Redesigning a minibinder against an Asp23/Gls24 family protein

The starting design is an 83-residue minibinder that lays its third strand alongside a strand of its target, an Asp23/Gls24 family envelope stress response protein from Bacillota. All structures and outcomes here are computed rather than measured, with each variant judged by how a structure prediction model scores its interface.

Target sequence: MPARTKNEYGYIDIDDNVIATIAGLSAMESYGIVGMASKNATDGFFELLKRENLSKGIKVHIDKDQILIDLHVILQYGIRISVVAENIIEKVKFNVENLTGLKVKKINVYVQGIRVEK

Starting design: EEEEEFAEALEFLDRFIDIFARFGGPFSFDEFVREFRPFPKKFPIRFDRKDDRLIFPGKKGSLTFGASTILALVELRIRRRRR

Modelled complex:
């Protein structure tokens, strides 16, 4: 069920894929993210999604007027994961709420893999 | 007021991984769960045994690690110690 927001002309339905794309682009702005992985990837196997496919690493749930987002990310080894996770959550929440006008209730970050620099 | 939501729990996880790496680590996710699960009863740390995930719930959202990611973190710690 698409999200519904209101502007000066009435109601606009926002497709889940639009929300997912914005969430993915927002997450990629965060320090410590190597990339995103598909939400359907097998545990232990990850491939970085190309920019045009970031929405495949994101699941959007709409509960009436609230948005829940699942993000599947690949992090760099050696970073402070707590700081990175909080930054991702704050950035995605800010951008999605500003775009949609709807509240983001929760953002669940799934760390699908850790990348070692070589 | 809004403290680092995950910081204490992740510091605990990091110390636990370090201990396991020193003793050769867990050989499976089940072994990791058995040794980790009883300790942090007060903290909001949860195991999803259906999908073999370690979940750190928080006010703004959650942070979740799959079994392979946890085992990789242990293995990477072992490799750094052996150098």
């Amino acid at each position: 069920m698409p999200a519904r927001t209101k502007n000066e002309y009435g109601y606009i339905d926002i497709d889940d894929n639009v929300i997912a794309t914005i969430a993915g682009l927002s997450a990629m702005e965060s320090y410590g993210i190597v990339g995103m992985a598909s939400k359907n990837a097998t545990d232990g196997f990850f491939e970085l999604l190309k920019r045009e496919n970031l929405s495949k690493g994101i699941k959007v749930h709409i509960d009436k007027d609230q948005i829940l987002i699942d993000l599947h990310v690949i992090l760099q080894y050696g970073i402070r994961i707590s700081v990175v996770a909080e930054n991702i959550i704050e950035k995605v929440k800010f951008n999605v709420e500003n775009l949609t006008g709807l509240k983001v209730k929760k953002i669940n970050v799934y760390v699908q893999g850790i990348r070692v620099e070589k | 007021e809004e403290e680092e939501e995950f910081a204490e729990a992740l510091e605990f996880l990091d110390r636990f991984i370090d201990i396991f790496a020193r003793f050769g680590g867990p050989f499976s996710f089940d072994e990791f769960v058995r040794e980790f699960r009883p300790f942090p009863k007060k903290f909001p740390i949860r195991f999803d045994r259906k999908d073999d995930r370690l979940i750190f719930p928080g006010k703004k959202g959650s942070l979740t690690f799959g079994a392979s990611t946890i085992l990789a973190l242990v293995e990477l710690r072992i490799r750094r110690r052996r150098r």

Binder residues K60, S62 and T64 form backbone hydrogen bonds with target I107, V109 and V111, while binder L63 and F65 face a hydrophobic patch formed by target I81, A85, V109 and V111. The binder's first helix brings F6, L10 and E11 against the target stretch from R80 to E86. Its third helix rests T69, L73 and L76 on a surface made of target Y77, I114 and V116. Every swap is made in the binder, on the best version so far, called the working design.

1. What does E4D+F65I do to the starting design? It ranks about the same, so neither swap is kept. I65 still meets target V111 but does not reach I81 as the phenylalanine does, and D4 only brushes the target helix. A smaller hydrophobic side chain seems tolerable at position 65.

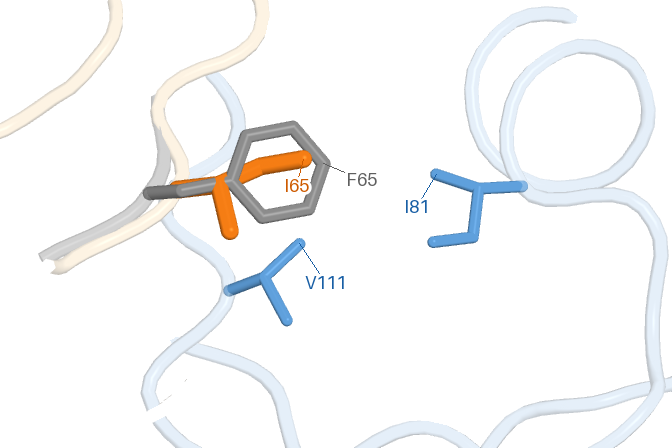
F65I beside target I81 and V111, with the old side chain in gray, the new one in orange and target residues in blue. The close-ups each come from a single predicted structure, whose polar contacts are dashed; the text goes by what most predictions agree on, which may be fewer bonds.

2. How does L63M+A67Y fare? It is superior by the score and becomes the working design. M63 keeps the leucine's contacts with target A85 and V109 and extends to V111, plausibly because methionine is longer and more flexible. Y67, in the third helix, has no stable partner on the target, while binder E11 gains a hydrogen bond to target S82. The contacts point toward M63, but the swaps are not tested separately.

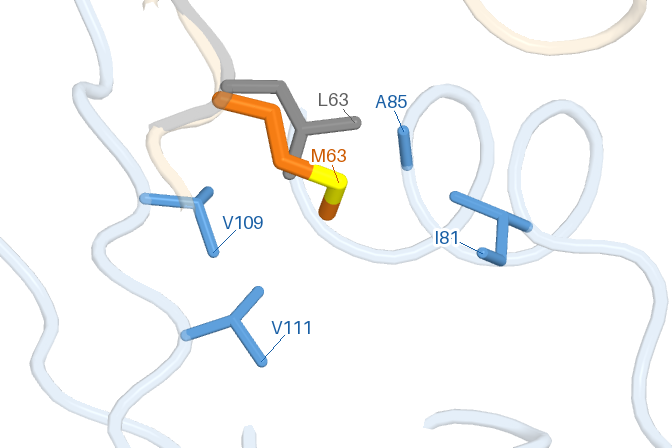
L63M among target I81, A85, V109 and V111.

3. What follows from S62K+F65H+R77H? The calculation strongly disfavors it, and it is dropped. In the working design, S62 hydrogen-bonds to target N108, F65 lies against target I81 and V111, and binder R77 hydrogen-bonds to target Y77. The variant cannot be placed reliably, so its contacts are unknown. A polar histidine in the hydrophobic patch is one possible cause.

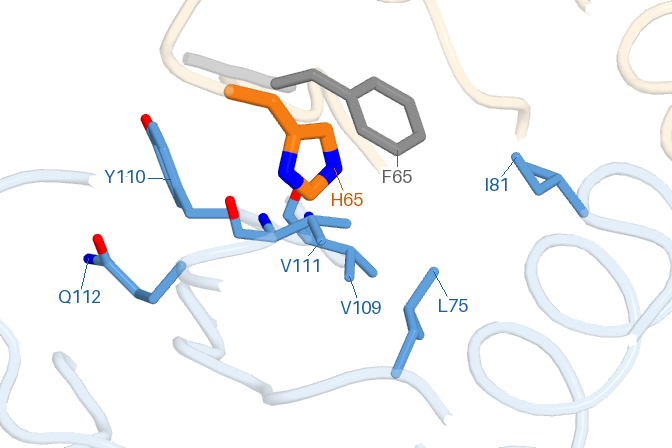
F65H, with the variant laid onto the earlier design's pose, near target L75, I81, V109, Y110, V111 and Q112.

4. Where does K59Y+L73N+L76R land? It ranks far worse than the working design. Loop position 59 only grazes target K106 either way. In the third helix, N73 touches target Y77 and I114, but R76 keeps only V116, giving up the leucine's contacts with Y77 and I114. Polar and charged side chains probably cover this greasy surface less well than leucines.

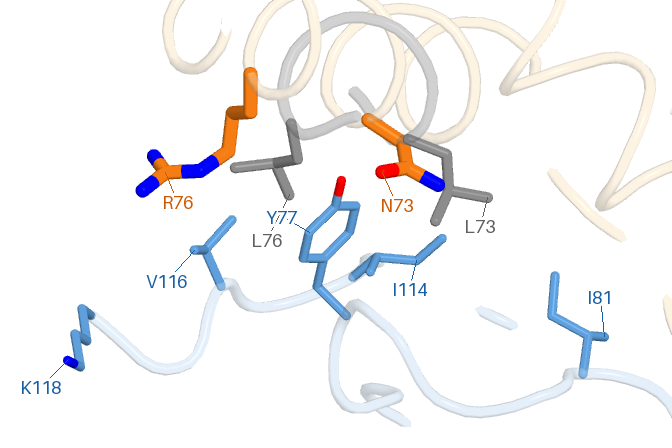
L76R and L73N with target Y77, I81, I114, V116 and K118.

5. How does the calculation treat E11D+S62T? The result is essentially level, and the working design stands. D11 preserves the salt bridge to target R80 and the hydrogen bond to S82, though it no longer nestles against S82. T62 repeats the serine's bonds to target I107, V109 and N108. Each swap retains its functional group, which may be why so little changes.

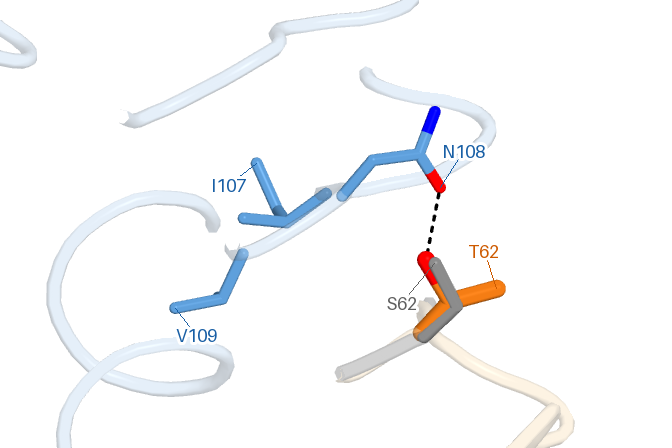
S62T opposite target I107, N108 and V109.

6. What happens with G61Y+F65W, both in the third strand? The variant is far inferior by the score and is set aside. Y61 leans on target I89, which the glycine scarcely reaches, and W65 adds target L75 to I81 and V111. However, binder F6 loses its hold on target A85 and I89. The bulky rings may crowd out the first helix, so local gains can carry a cost elsewhere.

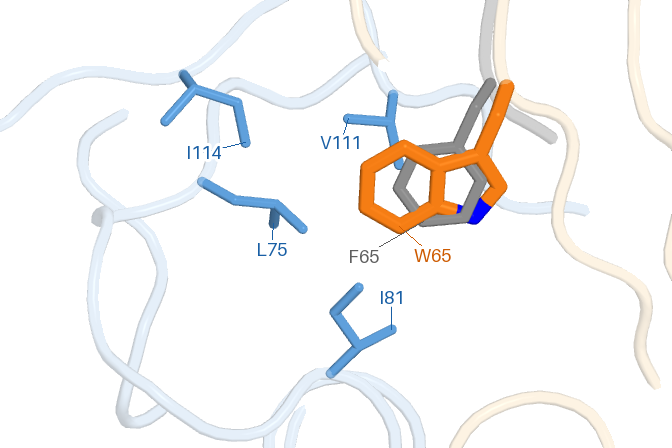
F65W with target L75, I81, V111 and I114.

7. What comes of A7S+K60Y? The ranking hardly moves, and the pair is not adopted. S7 hydrogen-bonds to target E86, which the alanine only skims. Y60 adds contact with target K93 and keeps the backbone bond to I107, which does not require a lysine side chain. These additions bring no evident gain in predicted binding.

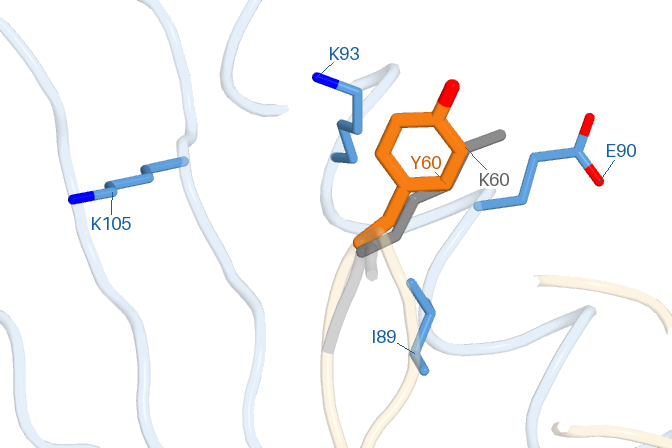
K60Y near target I89, E90, K93 and K105.

8. How does G61A+S62T compare? It roughly ties with the working design, which stays. A61 settles against target I89, and T62 adds a hydrogen bond to target K106 while maintaining the strand pairing. Meanwhile binder F6, M63 and T69 lose contact with target A85, V111 and I114, respectively. The gains and losses may cancel.

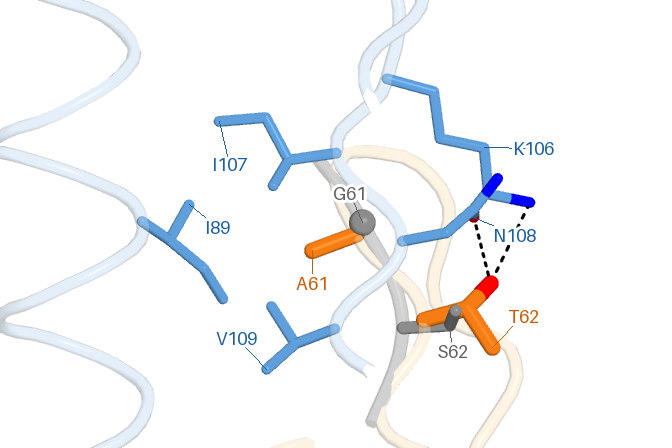
S62T and G61A with target I89, K106, I107, N108 and V109.

9. What is the effect of G58S+T64V+T69I? The calculation shows no real preference, so none is carried forward. S58 remains at the fringe of the interface, and V64 keeps the threonine's backbone bonds and its contact with target Y110. I69 retains target I114 and trades G113 for V111 and Q112, while binder M63 shifts from target V111 to L75. The packing seems to be mostly rearranged.

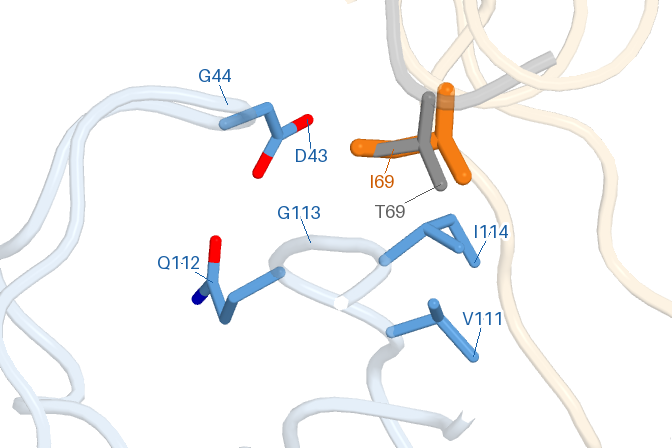
T69I with target D43, G44, V111, Q112, G113 and I114.

10. Where does A7M+R53L rank? It comes out about even and is not retained. M7 lies across target S82 and E86 more fully than the alanine, but L53, in the second strand, gives up the arginine's salt bridge to target D43. Either these effects offset each other or neither matters much.

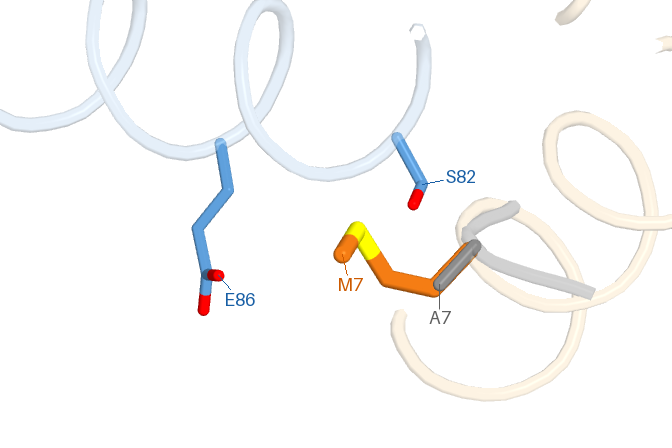
A7M beside target S82 and E86.

11. How does E3D+L10A, in the first helix, turn out? It ranks far worse and is discarded. E3 has only a glancing contact with target E86, and D3 has no stable one. A10 still touches target I81 and S82, so the pattern of contacts does not explain the drop. One inference is that alanine buries much less hydrophobic surface than leucine; aspartate may also weaken the helix.

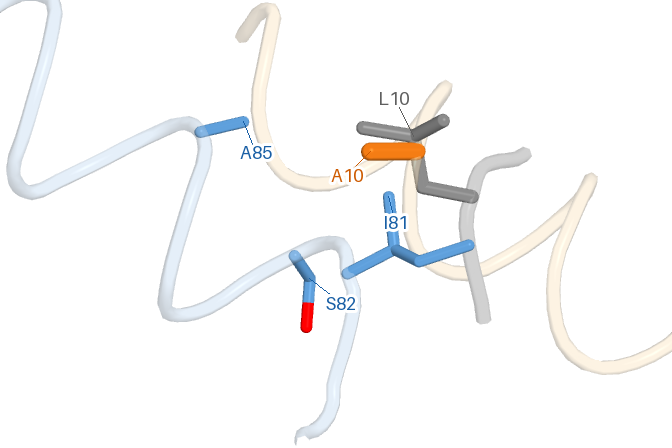
L10A with target I81, S82 and A85.

12. What does the calculation make of A7R+G61Y+F65Y? This set is heavily disfavored, leaving the working design in place. No trustworthy pose emerges to compare with the light contacts of A7 and G61 or the fit of F65 against target I81 and V111. As in trial 6, tyrosine at 61 accompanies a larger side chain at 65, which suggests crowding without identifying the swap responsible.

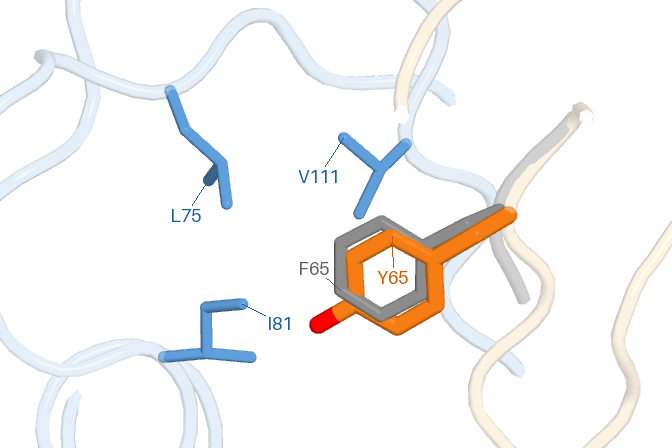
F65Y near target L75, I81 and V111.

13. What about A7Y+L10V+K60L? It is inferior by the score and is not kept. Y7 gains packing against target A85 and E86, V10 still meets target I81 and S82, and L60 preserves the backbone bond to target I107. Binder E11, though, no longer presses against target S82. A smaller side chain at 10 again accompanies a decline, although the other swaps may contribute.

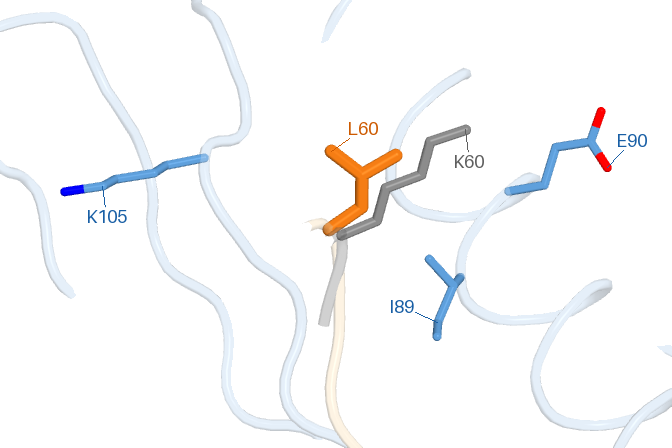
K60L near target I89, E90 and K105.

14. How does E11Y+S62Y perform? It ranks far below the working design and is dropped. Y11 loses both the salt bridge to target R80 and the hydrogen bond to S82. Y62 rests on target N108 and keeps the backbone bond to V109 but not to I107, and binder T64 comes away from target Y110. Lost charge pairing and disturbed strand pairing are both plausible causes.

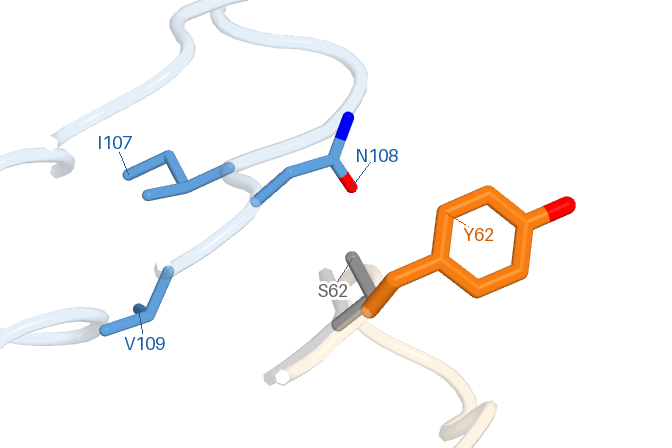
S62Y opposite target I107, N108 and V109.

15. What results from P57E+T69I+A72R? The calculation favors it, and it becomes the working design. Neither P57 nor A72 has a lasting contact with the target, whereas E57 forms a salt bridge with target K106 and R72 lies against target I114. I69 keeps I114 and exchanges target G113 for D43 and Q112. Since T69I also appears in the level result of trial 9, E57 or R72 may supply the gain, but no swap is isolated.

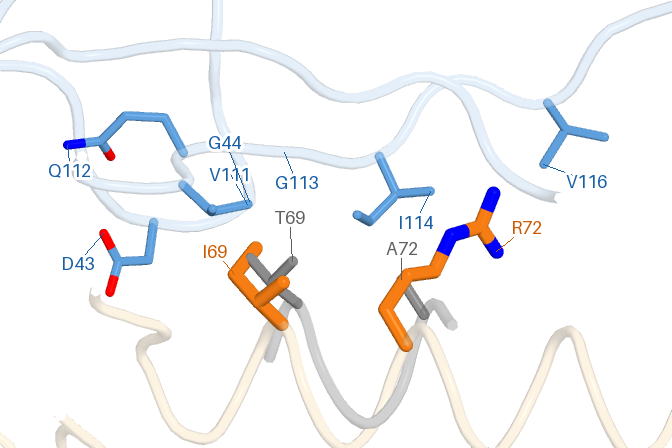
T69I and A72R with target D43, G44, V111, Q112, G113, I114 and V116.

16. What does G66S+S68K bring? The score is essentially unchanged, and so the working design stays. S66 loses the glycine's faint contact with target D43, while K68 rests against D43, which the serine only brushes. Despite the opposite charges, no salt bridge appears, perhaps explaining the lack of gain.

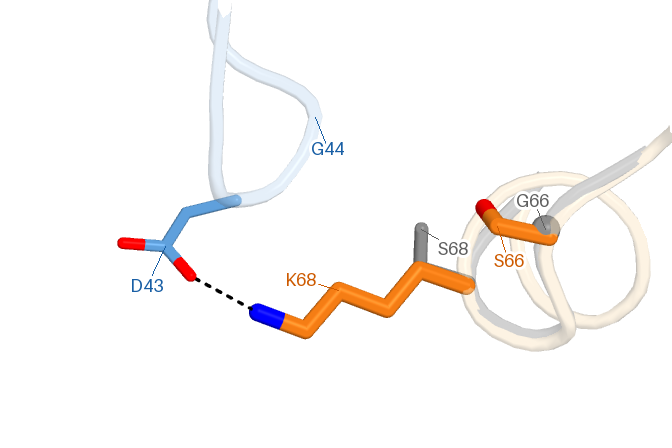
S68K and G66S beside target D43 and G44.

17. How does D14E+P38K+F43K rank? It is on a par with the working design and is not adopted. The longer E14 reaches target I81 and hydrogen-bonds to its backbone, where D14 makes no consistent contact. Binder loop positions 38 and 43 stay out of the interface before and after. The added bond does not show up as better predicted binding.

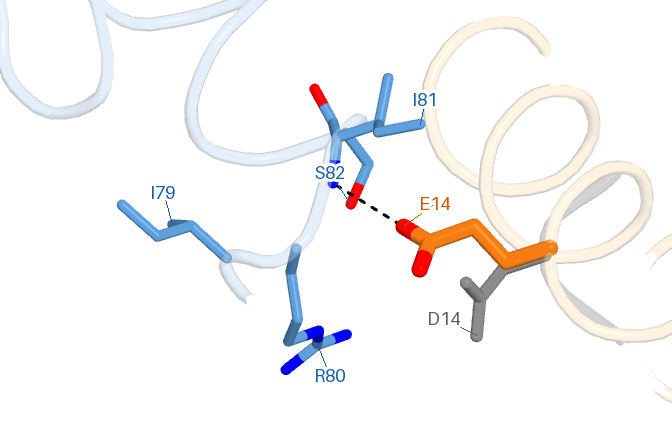
D14E with target I79, R80, I81 and S82.

The best design overall is the one from trial 15, which carries P57E+L63M+A67Y+T69I+A72R. It ranks far better than the starting design, and its interface is predicted with confidence.

Final design: EEEEEFAEALEFLDRFIDIFARFGGPFSFDEFVREFRPFPKKFPIRFDRKDDRLIFEGKKGSMTFGYSIILRLVELRIRRRRR

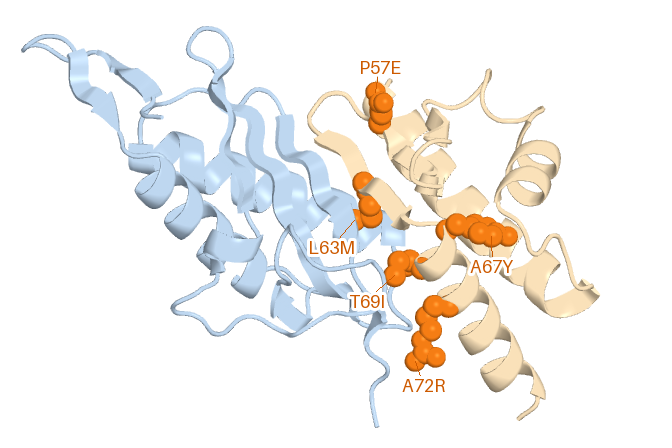
The whole final complex, with the target in pale blue, the binder in pale orange and the side chains that differ from the start as orange spheres.

Against this target, the predictions favor a binder whose backbone at positions 60, 62 and 64 pairs with target I107, V109 and V111. Small side chains suit the start of that strand: glycine or alanine at 61, and serine or threonine at 62 to bond with target N108. Hydrophobic ones suit the neighboring patch, with methionine at 63 and phenylalanine or isoleucine at 65, supported by F6 and L10 from the first helix. In the third helix, the favored design uses I69, R72, L73 and L76 to cover the surface around target Y77, I114 and V116. Around these contacts, it places acidic side chains at 11 and 57, facing target R80 and K106.

The predictions disfavor variants that pair bulky rings at 61 and 65, shrink L10, put polar or charged residues at 65, 73 and 76, or replace E11 and S62 with tyrosines. Each warning comes from swaps made in combination, so the blame on any single position is an inference. Extra contacts at binder positions 7, 14, 60 and 68 come with no clear benefit, and the calculation appears to reward additions only when the strand pairing and hydrophobic cover stay intact.